Scientist: The target is a Crp/Fnr family transcriptional regulator from Novosphingobium, possibly just one domain of it. Its sequence is: MEKSISTLIRVDRHTTIFLTGSRATHWAVVTTGVVAECQISIDGDRRLTGFRLPGEAFGVEIERYSVTSEALTDCVISMFPTNVPAANSRLFAAMARQLNRVRNDHLLTTFRSVPERIAAFLVDLADRGMGECFRLPMARCDIADFLGTTEPTISRALAELERRGAIKRRPRGRIEIINRASLAQVTQGDASPLPLHREQEVSHA

The starting binder is a 115-residue nanobody: EVQLVESGGGLVQTGDSLRLSCAASGSTSGINAMAWFRQAPGKQRELVARVFSSGSILYADFAKVRFTISRDTAKQTVYLQMSSLRPEDTAVYYCAVSKRSRNYWGQGTQVTVSS

Folding the sequences together gives this model.
Amino acid sequence: MEKSISTLIRVDRHTTIFLTGSRATHWAVVTTGVVAECQISIDGDRRLTGFRLPGEAFGVEIERYSVTSEALTDCVISMFPTNVPAANSRLFAAMARQLNRVRNDHLLTTFRSVPERIAAFLVDLADRGMGECFRLPMARCDIADFLGTTEPTISRALAELERRGAIKRRPRGRIEIINRASLAQVTQGDASPLPLHREQEVSHA
Amino acid sequence: EVQLVESGGGLVQTGDSLRLSCAASGSTSGINAMAWFRQAPGKQRELVARVFSSGSILYADFAKVRFTISRDTAKQTVYLQMSSLRPEDTAVYYCAVSKRSRNYWGQGTQVTVSS
């Protein structure tokens, strides 16, 4: 009879879900948790190249996985076989979404300065369903790896964003985005001249 | 390093059952998944089944009904129970274990299913 086109699996933190170079038999969607995509350089160094949040697809390949996918937290993952005709329409949509996500991951790393990268990263998380007040869903060391910087530099950039009133720390380690325009202006070193509501000037420090 | 010792392959007839086993030894801490793959002549190596340290199991579609993967965590051993074997199941079956971002492979065990 009709069979399910997906399988839910649970994986512990640090589990390898897909390994680069292996034949692609499944693609996946994150249900809960955070998955990283990683590359291993010729020198053996591991570099995070992207994050996948709940609802996002990964491992969408024609023949072989091009990157390694690893659970950064405990995860629940929906697995879809690539060779099931009933899943073809989902596969095409997943390819398009994955392409866009990969492009956006790349763009986040192209900002000239680390404060710009952090500001863009926070806005990106907000737009991906985390809203305007959230806990960073991955460790700062992983963010540093992805953005090509260090944890102390991340911490200094967050403190600067808070001093400028672009974000505010909230209880339980949450970060609230106070003004998106202020985040964009941090990359230029000045407060935004955007249409003034007191929200830009009301640094809630 | 992880060492893998596979056993249980052989020549059987259509309809028979066969149980493969693979014991992992050496640096076995941090193993987060164990799996069986197979490679038929002229074909690419393909996943048969994978069991994660969480207890979750993933099967290839062809294996869902006829094959059962299981793991003995204390022995760091993974098993593949194959039933109702068919000639198209003829392949070298490989044990694999995954540690963070790395797979280790066994030498493979031949399974041949005659008509």

Where is the site?

Colleague: It covers strands and loops mostly near the target's N-terminus. Numbering runs sequentially along each chain, not by an antibody scheme. All structures and outcomes here come from prediction rather than measurement, so real binding may differ.

Scientist: Binder L58, in CDR2, rests against target T7, H26 and M79. What would you expect from L58Y?

Colleague: Expect much weaker binding. The variant has no reliable predicted pose, so there are no new contacts to read. Tyrosine may be too bulky for the space leucine fills. The starting design remains the incumbent, our best so far.

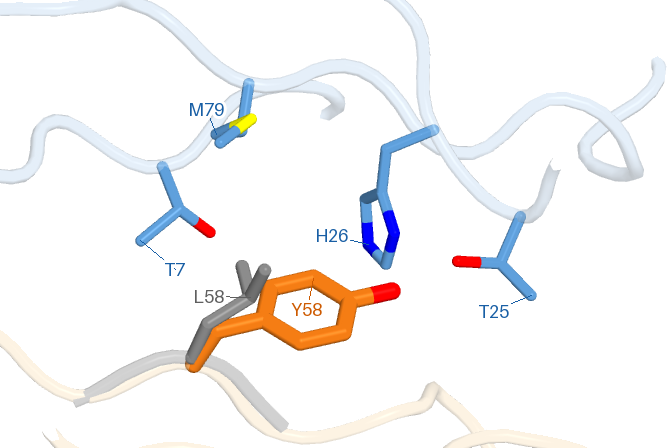
L58Y overlaid on the earlier pose near target T7, H26 and M79, with the old side chain gray, the new one orange and target residues blue. In every panel, a dashed line is a polar contact in that particular model; the text counts only contacts that most of the models share.

Scientist: In CDR3, S101 hydrogen-bonds to target E70 and, through its backbone, to T16. Is S101G a good idea or a bad one?

Colleague: Neither, really. Predicted binding holds steady, and serine stays. Glycine keeps the backbone bond to T16 but loses the one to E70, which suggests the hydroxyl adds little here.

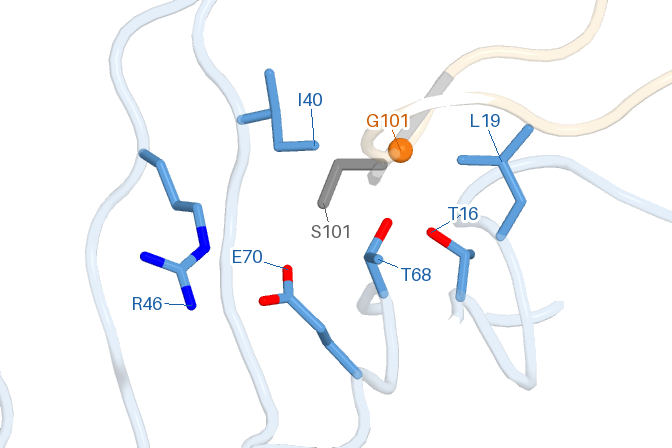
S101G with target T16, R46 and E70.

Scientist: Next door, R100 lies against target H14 and forms a salt bridge with E70, though it is also near the target's positive R46. Would R100P hold on more firmly?

Colleague: No, less firmly, by the prediction. Proline only grazes H14 and T16, the salt bridge goes, and binder S101 loses its backbone bond to T16. Proline's rigid ring may distort the loop. Arginine stays.

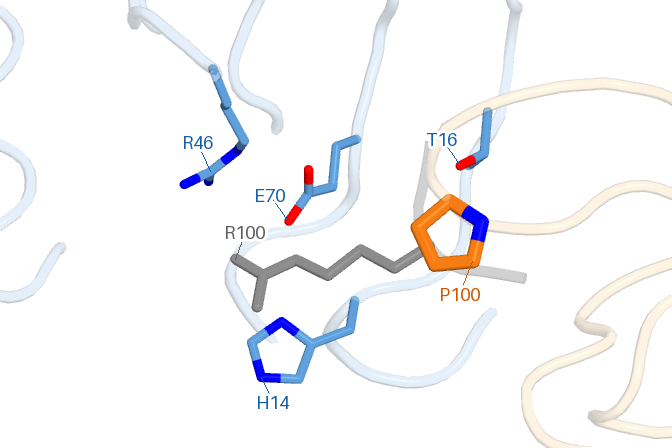
R100P with target H14, T16, R46 and E70.

Scientist: S54, in CDR2, sits against target R10 and hydrogen-bonds to its backbone. What is the expected affinity change for S54N?

Colleague: A large predicted decrease, with no dependable pose, so we keep serine. A small hydroxyl can tuck close to the target's backbone, where a longer amide probably fits poorly.

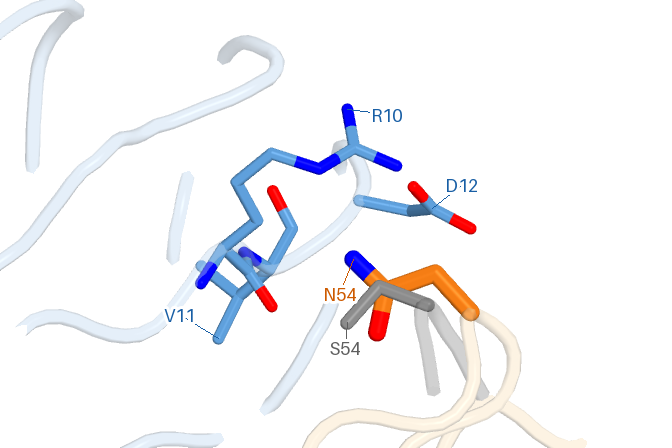
S54N with target R10, V11 and D12.

Scientist: N32, in CDR1, hydrogen-bonds to the backbone of target H14 and touches T15. What would you expect from N32L?

Colleague: Expect stronger binding, probably. Leucine gives up the hydrogen bond but lies against both H14 and T15, and that nonpolar contact may more than repay the loss in this design. N32L joins the incumbent.

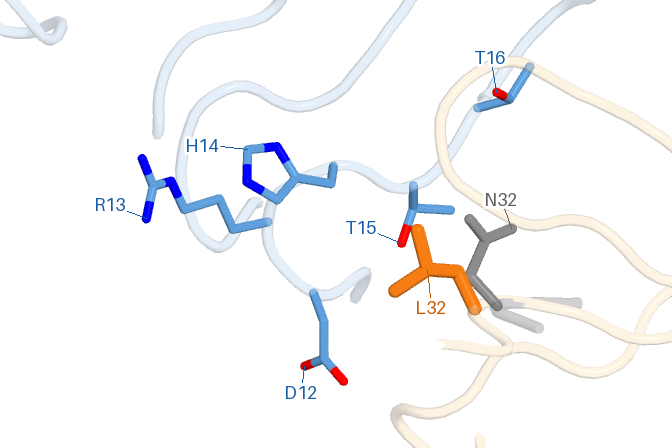
N32L with target R13, H14 and T15.

Scientist: S98, in CDR3, has no consistent contact with the target. Good idea or bad to try S98D?

Colleague: Good idea: predicted affinity rises, and the substitution is carried forward. Aspartate meets target T15 and T16 and hydrogen-bonds to the T16 backbone, plausibly reaching what serine is too short for. Elsewhere, binder R45 and E46 engage target R23, and the backbone of binder Y59 bonds to H26, while binder R100 eases away from H14. The gain may be spread across the interface.

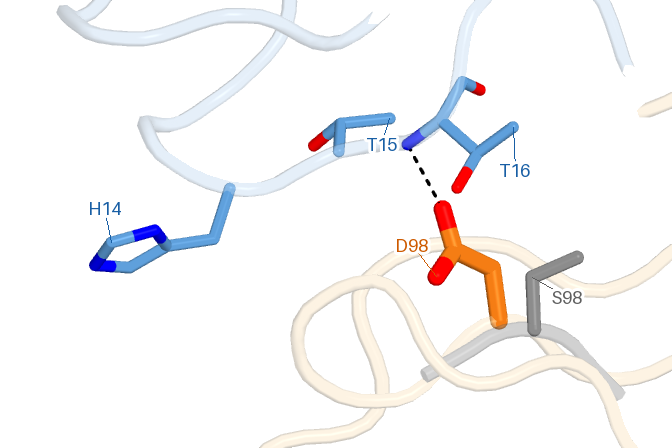
S98D with target H14, T15 and T16.

Scientist: Binder R100 now only brushes target H14. Would R100T grip more firmly?

Colleague: No, far less firmly in the model, so arginine stays. Threonine makes no lasting contact, but losing so faint a touch doesn't explain the drop. Since proline also fares poorly, arginine may support the loop's shape or supply useful charge.

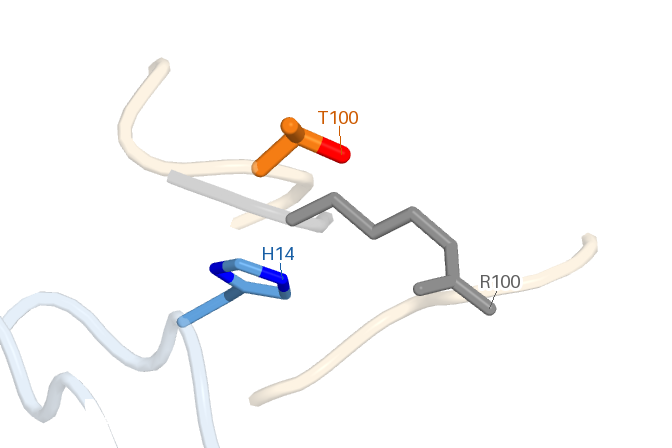
R100T with target H14.

Scientist: R50, in CDR2, hydrogen-bonds to the backbone of target T16 and I17. What affinity change is expected for R50N?

Colleague: A predicted increase, and R50N enters the incumbent. Asparagine has no regular contact with the target, so the contacts don't account for it. Perhaps confining a long, charged arginine costs more than its hydrogen bonds return.

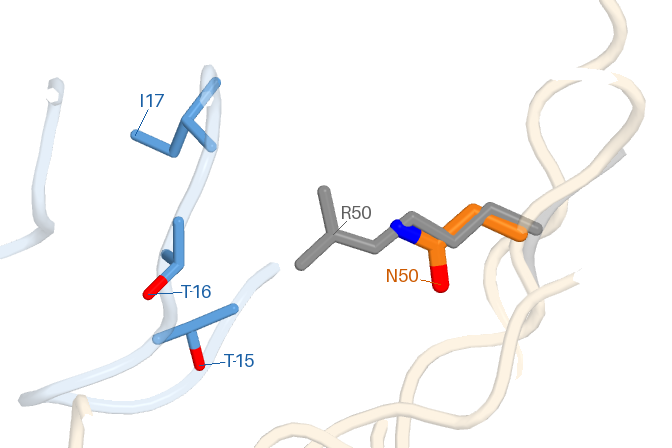
R50N with target T15, T16 and I17.

Scientist: I57, also in CDR2, just skims target T7 and I9. What would you expect from I57E?

Colleague: Expect much weaker binding, with no trustworthy pose. Such light contacts don't explain that. Isoleucine favors strand structure and may steady its binder neighbors S56 and L58, or a negative charge may be unwelcome here. Isoleucine is retained.

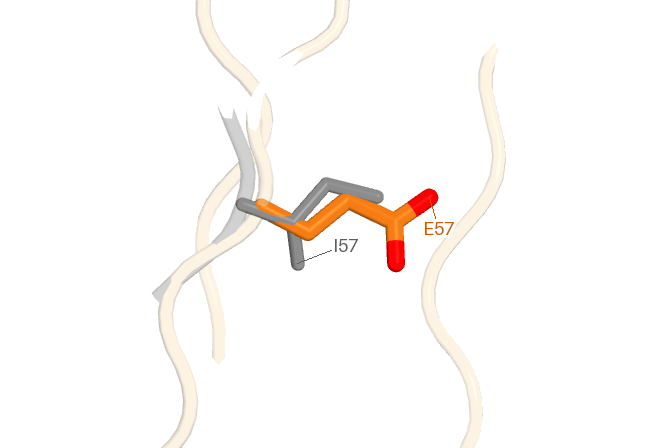
I57E overlaid on the earlier pose, with no target residue near enough to draw.

Scientist: Binder L58 now rests on target H26 and M79. Is L58V a good idea or a bad one?

Colleague: Bad idea. Predicted binding drops sharply, the pose becomes uncertain, and leucine stays. Valine is nonpolar too, but shorter and branched nearer the backbone. Taken with tyrosine, that suggests shape matters along with hydrophobicity.

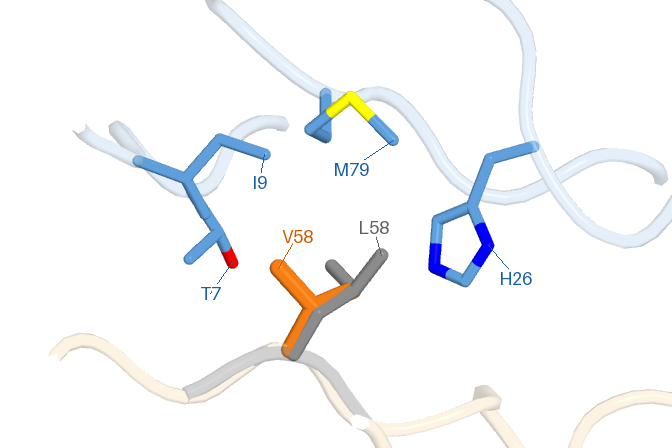
L58V overlaid on the earlier pose near target T7, I9, H26 and M79.

Scientist: S56, in CDR2, touches target I9 and hydrogen-bonds to the R10 backbone. Would S56T hold the target more firmly?

Colleague: No, it is predicted to hold far less firmly, and serine stays. The binder shifts, threonine only grazes target H106, and binder Q44 loses a hydrogen bond to target E63. The hydroxyl survives, so the added methyl probably crowds a close fit against the strand.

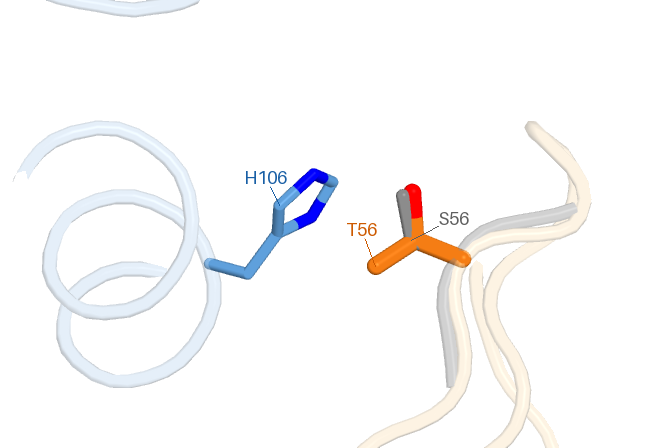
S56T with target H106, the earlier binder overlaid on the variant's pose.

Scientist: F52, in CDR2, lies across target I9, V11 and T15. What is the expected affinity change for F52S?

Colleague: A large computed decrease. The binder takes a different pose, with serine making no sustained contact. The ring likely anchors the binder on this mostly nonpolar patch, which a small polar group cannot cover. We keep phenylalanine.

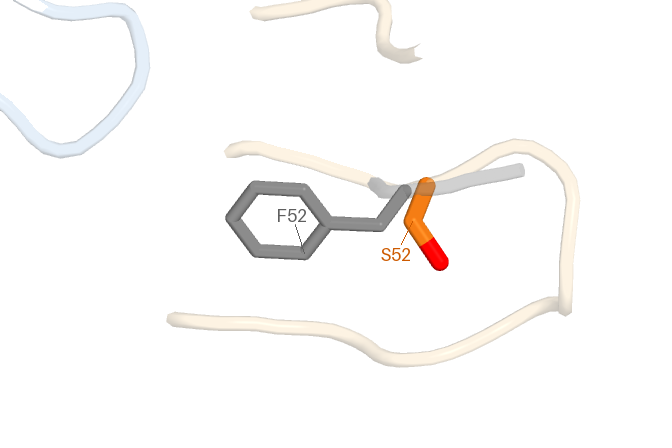
F52S, the earlier binder overlaid on the variant's pose, with no target residue near enough to draw.

Scientist: Back to binder L58, against target H26 and M79. What would you expect from L58H?

Colleague: Expect much weaker binding, again without a credible pose. Histidine is nearer leucine's size than tyrosine is, but it is flat and polar. All three replacements point to a spot that suits leucine's particular nonpolar shape, and the incumbent is unchanged.

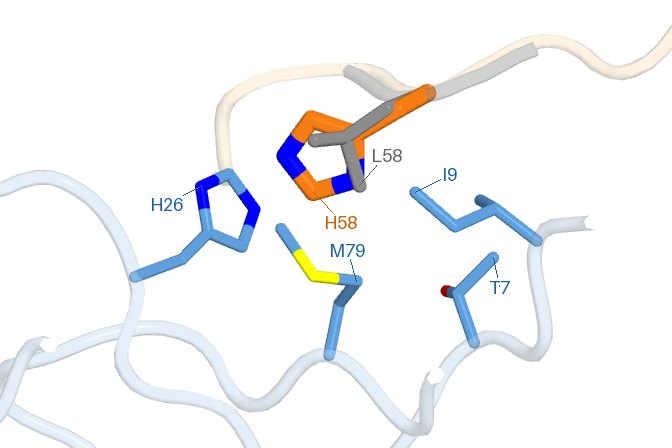
L58H overlaid on the earlier pose near target T7, I9, H26 and M79.

Scientist: Binder D98 now sits against target T16, hydrogen-bonding to both its side chain and its backbone. Good idea or bad to try D98N?

Colleague: Bad idea: predicted binding falls steeply, no pose is well supported, and aspartate stays. A carboxylate can accept hydrogen bonds on both oxygens, whereas asparagine swaps one for a donor. Serine is tolerated in the earlier designs, so charge may not be essential, but an amide in this spot may be mismatched with T16.

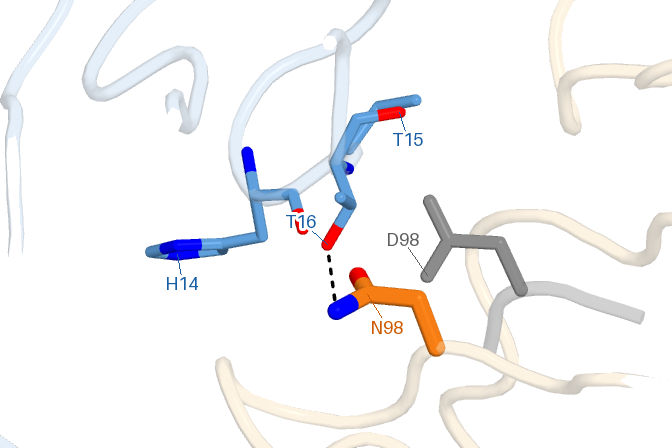
D98N with target H14, T15 and T16.

Scientist: Binder L32 lies against target H14 and T15. Would L32N, restoring the original residue, hold on more firmly?

Colleague: No, about as firmly as before in the prediction, so leucine remains. Asparagine hydrogen-bonds to the backbone of R13 and H14 and touches T15, and binder D98 gains contact with T15 too. Leucine's earlier advantage seems to depend on context: with D98 and N50 present, polar and nonpolar contacts serve about equally.

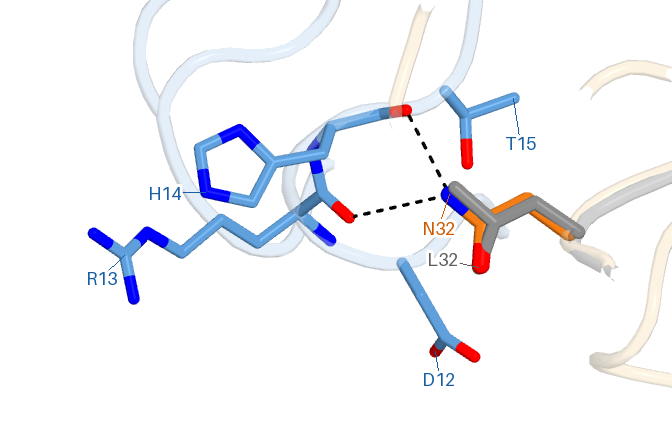
L32N with target R13, H14 and T15.

Scientist: Which design is best overall?

Colleague: The one carrying N32L, R50N and S98D. It is predicted to bind far better than the start, with a confidently modelled interface. Its sequence is: EVQLVESGGGLVQTGDSLRLSCAASGSTSGILAMAWFRQAPGKQRELVANVFSSGSILYADFAKVRFTISRDTAKQTVYLQMSSLRPEDTAVYYCAVDKRSRNYWGQGTQVTVSS

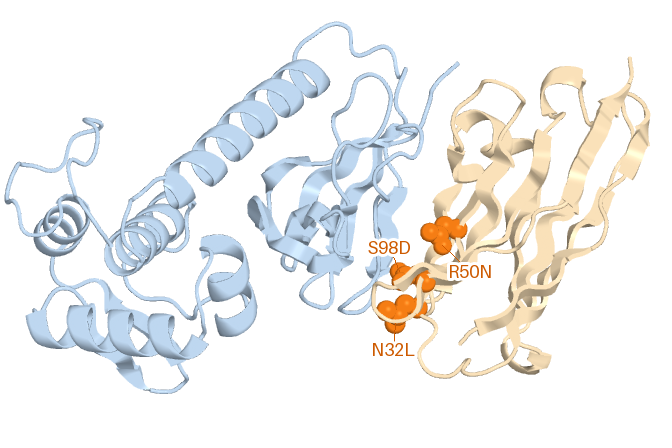
The whole final complex, with the target pale blue, the binder pale orange and the side chains that differ from the start as orange spheres.

Scientist: So what does this target want from a binder?

Colleague: The predictions favor a closely fitted CDR2: an aromatic F52 over target I9, V11 and T15, small serines at 54 and 56 against the R10 backbone, and leucine at 58 on H26 and M79. In CDR3 they favor aspartate at 98, accepting hydrogen bonds from target T16. Binder position 50 does better with asparagine than arginine, while 32 takes leucine or asparagine, and 101 tolerates glycine in the starting design.

Other modelled contacts go untested: binder S53 with target D12, Y59 with H26, N103 with T16, and the framework's Q44 with E63 and R64, R45 and E46 with R23, and W105 with L19.

The predictions argue against enlarging the serines at 54 and 56, shrinking F52, reshaping L58 or putting an amide at 98. They also favor keeping binder I57 and R100, whose replacements weaken predicted binding even when those residues hardly reach the target.